# Shaping a minibinder for bacterial tRNA-specific adenosine deaminase

How do you grip a protein surface where greasy side chains lie among lysines and arginines? Nonpolar groups favor burial, while charged groups need water or a polar partner, and a binder must accommodate both. That is the problem this site on bacterial tRNA-specific adenosine deaminase poses for a 67-residue helical minibinder.

Target sequence: MSEDIKFLDIAYEEALKAYEKDEVPIGAVIVKDGEIIGKGHNQRIEKNNALYHAEIVAIEEACRNTGSWRLDGCTLYVTVEPCVMCAGAIMQSRIKKVVFGALDQKGGAVVSKYRLFDDGKLPFKVDYSLINYEKASIILKDFFLNKRRVSRER

Starting binder: QNYFDDYQERQQIIREYIEDLREEIREAADEGNHEAYQRLLRELQDFYDRYEDYFDDDIIELARALL

Here is the predicted structure of the unmutated complex.
Amino acid sequence: MSEDIKFLDIAYEEALKAYEKDEVPIGAVIVKDGEIIGKGHNQRIEKNNALYHAEIVAIEEACRNTGSWRLDGCTLYVTVEPCVMCAGAIMQSRIKKVVFGALDQKGGAVVSKYRLFDDGKLPFKVDYSLINYEKASIILKDFFLNKRRVSRER
Amino acid sequence: QNYFDDYQERQQIIREYIEDLREEIREAADEGNHEAYQRLLRELQDFYDRYEDYFDDDIIELARALL
Repeated sequence: MSEDIKFLDIAYEEALKAYEKDEVPIGAVIVKDGEIIGKGHNQRIEKNNALYHAEIVAIEEACRNTGSWRLDGCTLYVTVEPCVMCAGAIMQSRIKKVVFGALDQKGGAVVSKYRLFDDGKLPFKVDYSLINYEKASIILKDFFLNKRRVSRER
Repeated sequence: QNYFDDYQERQQIIREYIEDLREEIREAADEGNHEAYQRLLRELQDFYDRYEDYFDDDIIELARALL
């Protein structure tokens, strides 16, 4: 069994928290030496702040918990491919690897719209893996489907 | 891969939601129901403002044409 699936499951639990608050259900966790040091979920609407993506929240918590701006040797697990903002934050934080469970075809900065970790001109080395993690895609679909059903009932 | 299929299904769900609102807006306008018309426009504006990052470009254009 993949350790990556274990931590994507925990990121998914964070996504469920966002879902319950009417946020797009994306979740993230940061792991060092097999231990979770930060978690986050999408809170942009709740906090009225464009920066409050799951990855940014998780990075902030991990930095706070470790007392360092550097997250050397850490892996970030996120349910959906990082956007440009979060890819930049990942690079600046010195995170070693990112594992994501679904593509963001419109705005994904790792393999979809851009390939920022493969650019070759930036002074950062971030490894990454895409895992086929169906729950990440299904929860996004269900979120918007539920919006339509609730709207129709009123 | 199944996550690619789910992306397209998600876009269709979003499109159908906006198209449903468009039809209700047209019906309210046809009936002279100003109160329903304004309420439905606010619902569309709120949905757009909250979630437009997740819309394909053609869906964005559809919503903007109504707002």

All structures and outcomes here are computed, and none is measured. Each variant is built from, and compared with, the best design so far, called the template. Changes are always in the binder.

## Glu16 to Leu

Glu16, in the binder's first helix, packs against the target's Arg148 and forms a salt bridge with it. Is leucine bad news for predicted binding?

It is neither good nor bad, so the template stays. Leu16 still rests on Arg148, suggesting that this charge pair is dispensable.

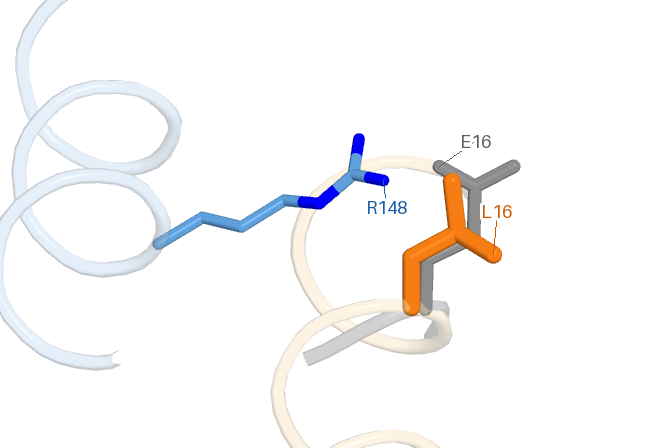
Glu16 to Leu beside Arg148, with the old side chain gray, the new one orange and target residues blue. Throughout, dashed lines are the polar contacts of just the one model drawn; the description keeps to bonds found in a majority of the models.

## Phe47 to Trp

Phe47, in the second helix, lies against the target's Phe144. Is tryptophan a predicted upgrade?

No, it is a sideways move, and Phe47 stays. The larger ring also reaches the target's Lys147, but binder Asp20 loses its salt bridge to Arg148, perhaps offsetting the gain.

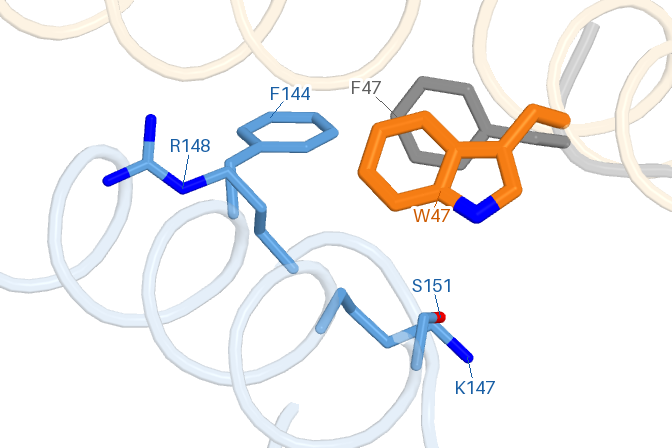
Phe47 to Trp, with target Phe144, Lys147, Arg148 and Ser151.

## Phe4 to Lys

Phe4, early in the first helix, only grazes the target's Gln105. Would lysine leave modelled binding unaffected?

Yes, essentially, and the template stands. Lysine is just as peripheral, so the ring probably contributes little.

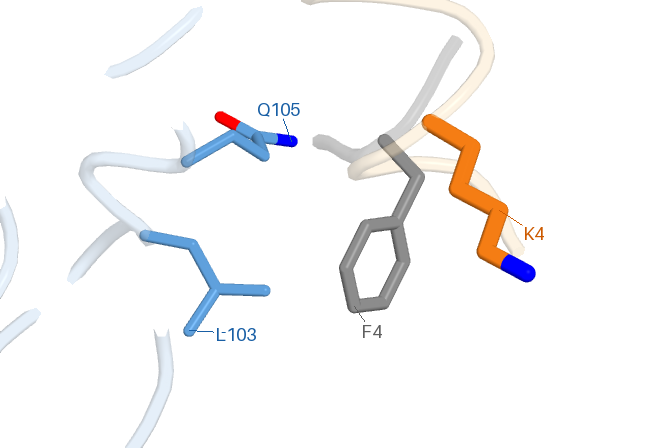
Phe4 to Lys near target Leu103 and Gln105.

## Ile14 to Ala, Glu43 to Asn and Asp53 to His

Ile14 packs on the target's Phe144. In the second helix, Glu43 hydrogen-bonds to target Ser151 and Asp53 pairs with target Arg44. Is this variant a predicted gain, a loss or neutral?

It is a large loss and is discarded. The model cannot place the binder with confidence. Trimming a nonpolar contact while removing acids beside a basic surface may be too much, but no single change can be blamed.

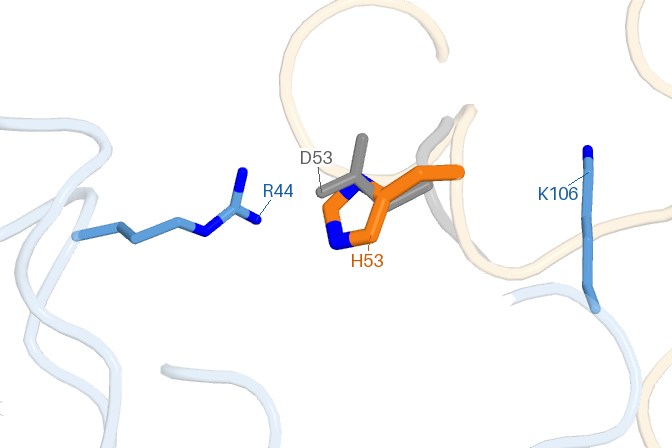
Asp53 to His, with target Arg44 and Lys106.

## Glu24 to Met

Glu24, in the first helix, has no lasting contact with the target. With methionine, is the binder expected to attach better?

Yes, and this becomes the template. Met24 merely brushes the target's Ser151, while binder Tyr51 picks up packing on target Ile45. These small differences do not clearly explain the gain.

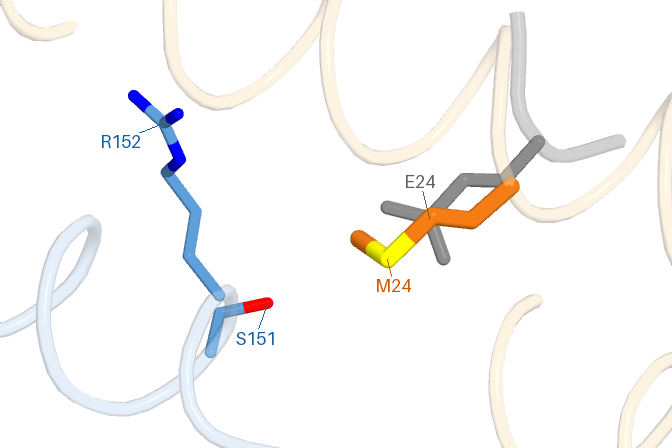
Glu24 to Met near target Ser151 and Arg152.

## Tyr3 to His and Asp20 to Tyr

Tyr3 lies on the target's Ala102, Leu130 and Asn132 and hydrogen-bonds to nearby backbone. Asp20, farther along the first helix, pairs with target Arg148 and Arg152. How do these changes alter the computed interaction?

They leave it much the same, and neither is kept. His3 packs on the target's Leu103 and Leu130, and Tyr20 leans on Arg152. Ring packing may make up for the lost polar bonds.

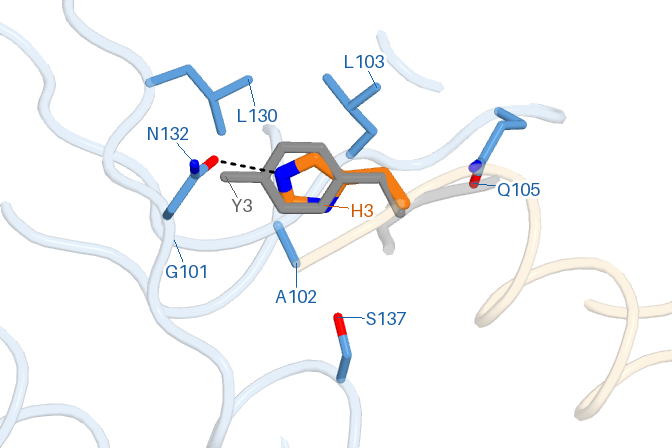
Tyr3 to His among target Ala102, Leu103, Gln105, Leu130 and Asn132.

## Glu9 to Trp and Ile13 to Met

Glu9 forms a salt bridge with the target's Lys141. One turn along, Ile13 packs on Lys141, Phe144 and Leu145. Are these changes bad news for predicted binding?

Yes, very bad, and both are dropped. Trp9 touches Lys141 without pairing with its charge, and Met13 keeps Phe144 and Leu145 but loses Lys141. The bulky ring or the flexible methionine may fit poorly.

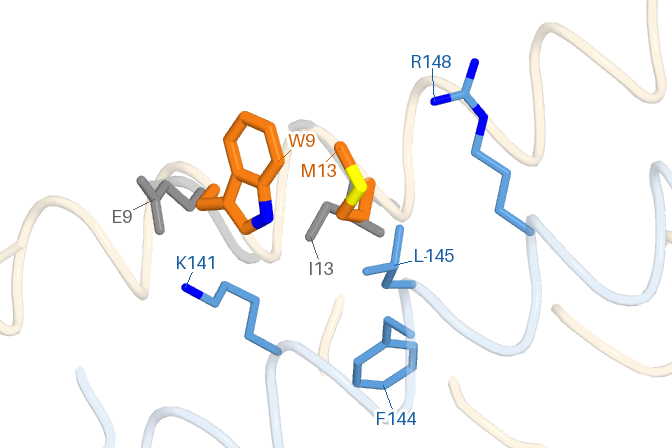
Ile13 to Met and Glu9 to Trp, with target Lys141, Phe144, Leu145 and Arg148.

## Glu16 to Gly

The template's Glu16 still packs and pairs with the target's Arg148. Is glycine an upgrade in the prediction?

Yes, and it enters the template. Gly16 hardly reaches Arg148, and glycine usually destabilizes helices, so the contacts offer no explanation. As with leucine, the salt bridge appears unnecessary.

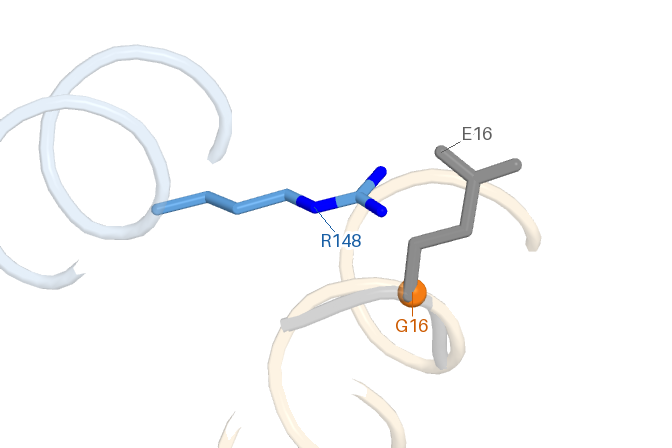
Glu16 to Gly beside target Arg148.

## Tyr3 to Lys, Gly16 to Ser and Glu52 to Ile

Tyr3 now covers the target's Leu103, Leu130 and Asn132 and makes a backbone hydrogen bond with Gln105. Gly16 skims target Arg148, and Glu52, in the second helix, skims target Lys106. Would modelled binding be unaffected?

No, it drops sharply, and the template stays. Lys3 retains only Asn132, Ser16 meets Arg148, and Ile52 makes no steady contact. Binder Tyr51 also loses its hold on target Asp22 and Ile45. Uncovering the leucines, which histidine did not do, is one plausible cause.

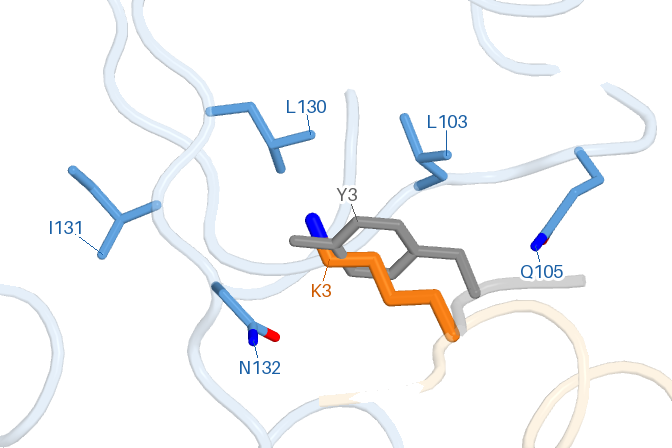
Tyr3 to Lys, with target Leu103, Gln105, Leu130 and Asn132.

## Arg10 to Lys, Tyr17 to Phe and Arg50 to Tyr

In the first helix, Arg10 packs on the target's Leu140 and Phe144, and Tyr17 on Arg148 and Ser151. In the second, Arg50 pairs with target Asp22, packs on Ile45 and makes a backbone hydrogen bond with Arg44. Is the prediction a gain, a loss or neutral?

It is a loss, so nothing carries forward. Lys10 gives up Leu140, Phe17 adds target Lys147, and both Tyr50 and binder Tyr51 lose a bond to Asp22. The contacts do not reveal which difference matters.

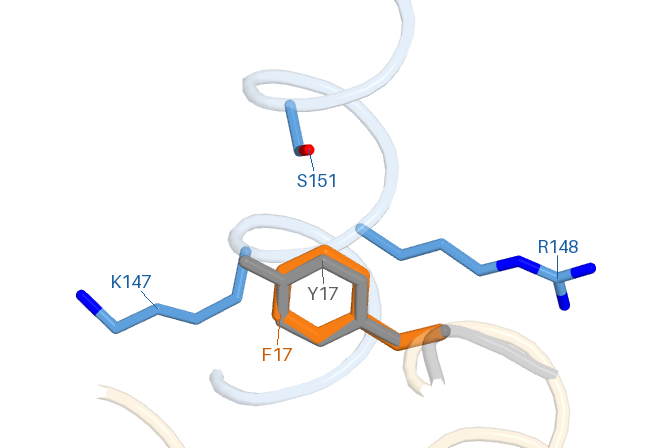
Tyr17 to Phe, with target Lys147, Arg148 and Ser151.

## Tyr51 to Lys

Tyr51, in the second helix, nestles among the target's Val24, Ile45, Phe143, Phe144 and Lys147, hydrogen-bonding to Asp22 and Lys147. Is the binder expected to attach better with lysine?

No, far less well, and Tyr51 stays. No reliable binding arrangement emerges from this single change. A slender, charged chain probably cannot replace a broad ring in this largely nonpolar pocket.

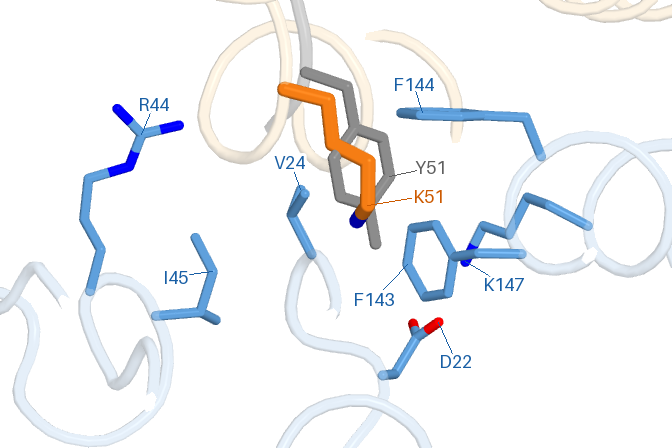
Tyr51 to Lys, with target Asp22, Val24, Ile45, Phe143, Phe144 and Lys147.

## Glu9 to Leu

Glu9 both packs and pairs with the target's Lys141. How does leucine alter the computed interaction?

It makes little difference and is not kept. Leu9 preserves the packing without the charge. The earlier loss with Trp9 and Met13 therefore probably reflects more than a missing salt bridge.

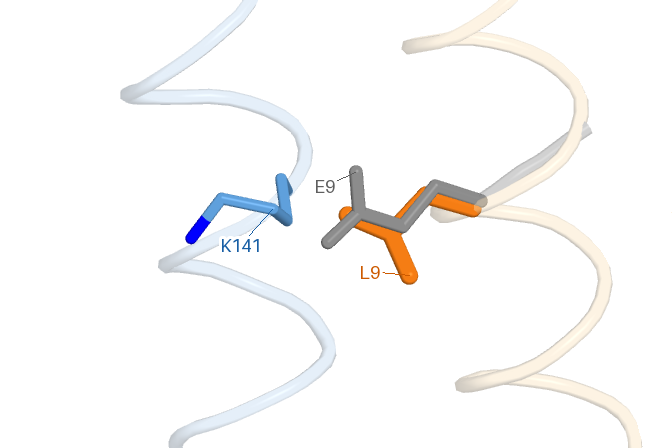
Glu9 to Leu beside target Lys141.

## Asp20 to Met and Tyr54 to Gln

Asp20 pairs with the target's Arg148 and Arg152. Tyr54, ending the second helix, packs on target Val24 and Phe144. Are these changes bad news for predicted binding?

Yes, severely, and both are rejected. The binder's placement becomes uncertain. Since an earlier variant tolerated losing Asp20, suspicion falls on Tyr54's missing ring, though neither change is tested alone.

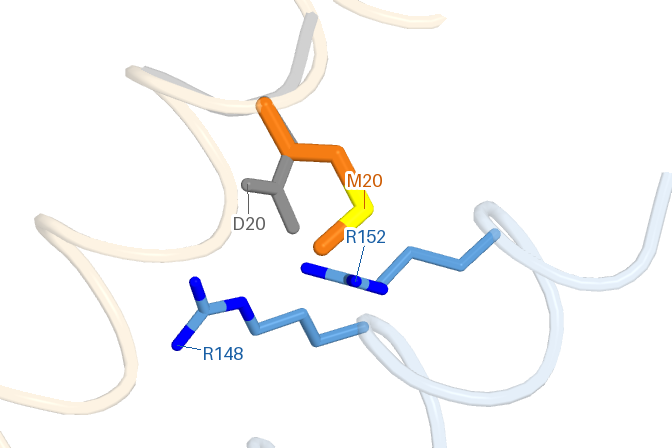
Asp20 to Met with target Arg148 and Arg152, the variant laid onto the earlier design's pose.

## Glu43 to Tyr, Tyr51 to Met and Glu52 to Gln

Glu43 hydrogen-bonds to the target's Ser151 and pairs with Arg154. Tyr51 fills the pocket beside target Phe143 and Phe144, while Glu52 grazes target Lys106. Is this a predicted upgrade?

No, it is a steep downgrade, and the template holds. Again the model finds no trustworthy placement. As with lysine, removing Tyr51's ring is a likely cause, although the other changes may contribute.

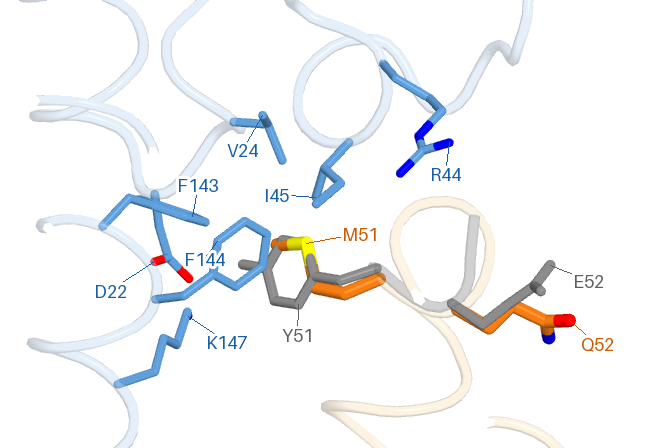
Tyr51 to Met and Glu52 to Gln, with target Asp22, Val24, Ile45, Phe143, Phe144 and Lys147.

## Ile14 to Val and Glu43 to Arg

Ile14 rests on the target's Phe144, and Glu43 bonds with target Ser151 and Arg154. Would these changes leave modelled binding unaffected?

No, it falls, and neither is kept. Val14 still touches Phe144 and Arg43 still bonds to Ser151, but Arg43 brings positive charge close to Arg154. Repulsion is a reasonable suspect, as is valine's smaller size.

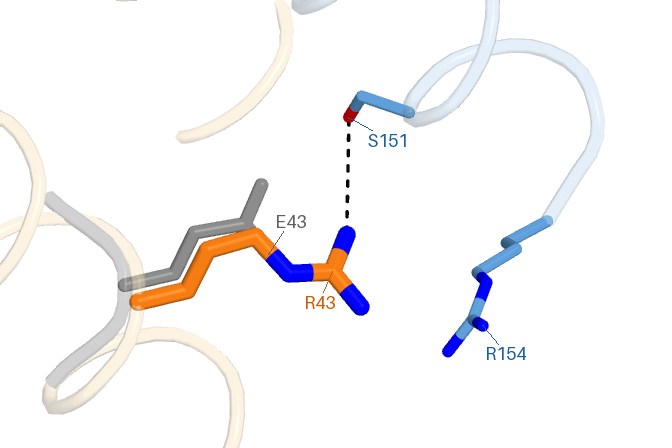
Glu43 to Arg, with target Ser151 and Arg154.

## Arg10 to Leu and Arg50 to Asn

Arg10 lies on the target's Leu140 and Phe144, while Arg50 engages target Asp22, Arg44 and Ile45. Is this variant a predicted gain, a loss or neutral?

It is a gain, and both changes join the template. Leu10 packs on the target's Lys141 and Phe144. Asn50 keeps Arg44 and Ile45, though it and binder Tyr51 each lose a bond to Asp22. Shedding positive charge near a basic surface may help, and leucine suits Phe144, but the credit cannot be divided.

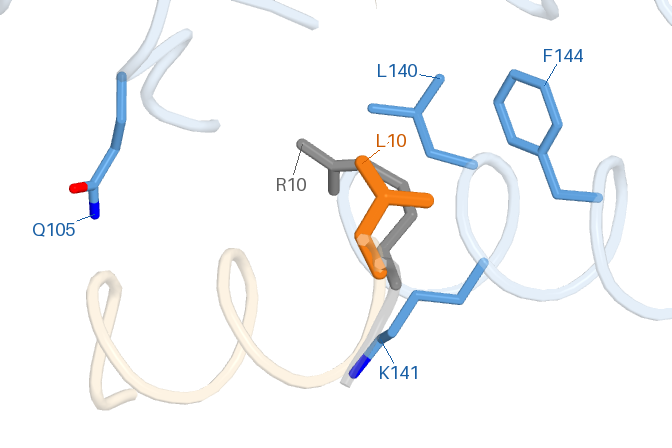
Arg10 to Leu, with target Gln105, Leu140, Lys141 and Phe144.

## Phe4 to Glu and Ala36 to Arg

Phe4 skims the target's Gln105, and Ala36, in the second helix, makes no steady target contact. Is the binder expected to attach better after these changes?

Yes, and both are carried forward. Glu4 and Arg36 are as peripheral as their predecessors, so the contacts leave this gain unexplained.

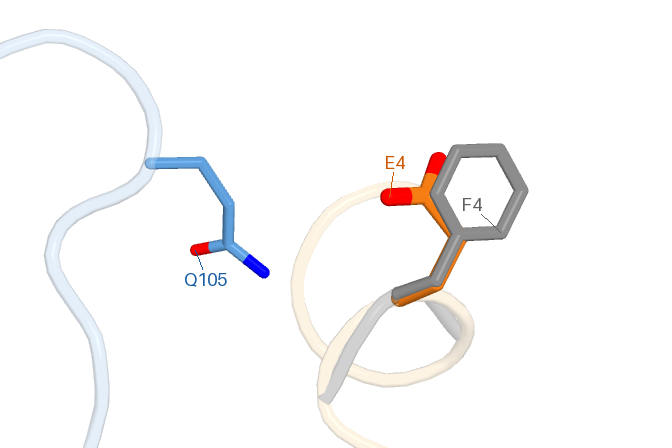
Phe4 to Glu near target Gln105.

## Asp6 to Pro, Leu10 to Gly and Asp53 to Gln

Asp6, in the first helix, hydrogen-bonds to the target's Ser137 and pairs with Lys141. Leu10 packs on target Lys141 and Phe144, and Asp53 pairs with target Arg44. How do these changes alter the computed interaction?

They greatly diminish it and are discarded. Pro6 only packs on Ser137, Gly10 loses contact, and Gln53 holds Arg44 through a hydrogen bond instead. Binder Tyr3 also slips off the target's leucines, so proline and glycine may be unsettling the helix.

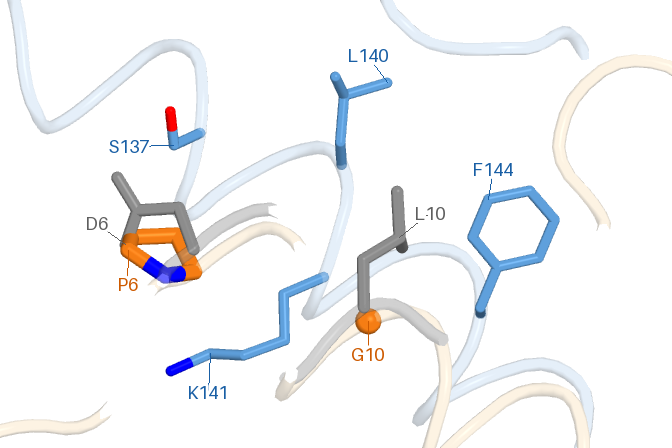
Asp6 to Pro and Leu10 to Gly, with target Ser137, Leu140, Lys141 and Phe144.

## Gly16 to Leu, Leu21 to Lys and Phe55 to Met

In the first helix, Gly16 and Leu21 just brush the target's Arg148 and Ser151, respectively. Phe55, in a loop, makes a backbone hydrogen bond with target Lys106. Are these changes bad news for predicted binding?

No, they are good news, and all are kept. Leu16 packs on Arg148, Lys21 hydrogen-bonds to Ser151 as binder Glu43 lets go of it, and Met55 preserves the backbone bond. The new contacts may help, but Leu16 was neutral against glutamate earlier, and no change is isolated here.

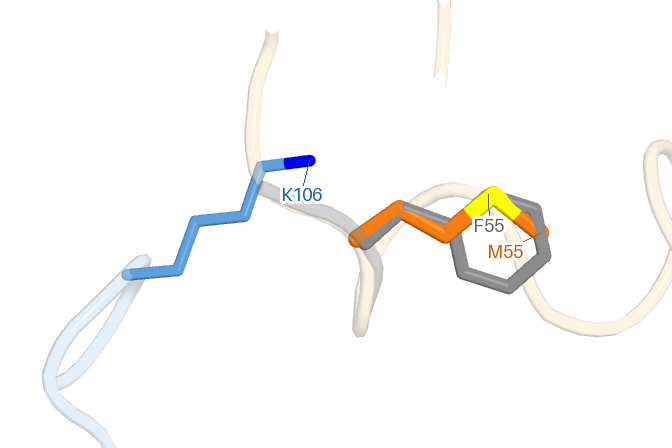
Phe55 to Met beside target Lys106.

## What this target wants from a binder

That last variant is the best overall, with a confidently modelled interface and predicted binding far better than the start. It carries Glu4, Leu10, Leu16, Lys21, Met24, Arg36, Asn50 and Met55.

Final binder: QNYEDDYQELQQIIRLYIEDKREMIREAADEGNHERYQRLLRELQDFYDNYEDYMDDDIIELARALL

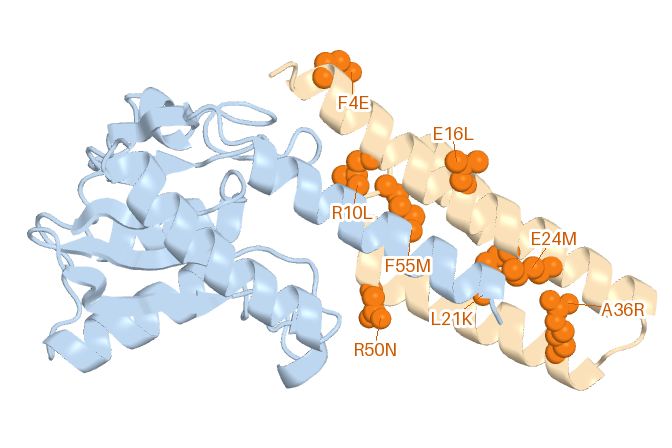
The final complex, with the target pale blue, the binder pale orange and side chains that differ from the start as orange spheres.

The predictions favor nonpolar cover around the target's Phe144, supplied by binder Leu10, Ile13, Ile14, Phe47, Tyr51 and Tyr54. The evidence is clearest for the ring at position 51. A ring at binder position 3 also appears to suit the target's Leu103 and Leu130.

Around that core, the favored design sets acids against the target's basic residues: Asp6 with Lys141, Asp20 with Arg148 and Arg152, Glu43 with Arg154, and Asp53 with Arg44. Not every salt bridge is needed, since binder positions 9, 16, 20 and 50 can each lose theirs in variants that hold level or improve.

The predictions argue against replacing Tyr51 with a flexible chain. More tentatively, because the changes came in groups, they discourage removing the rings at positions 3 and 54, shrinking Ile14, placing positive charge at position 43, and combining proline at 6 with glycine at 10.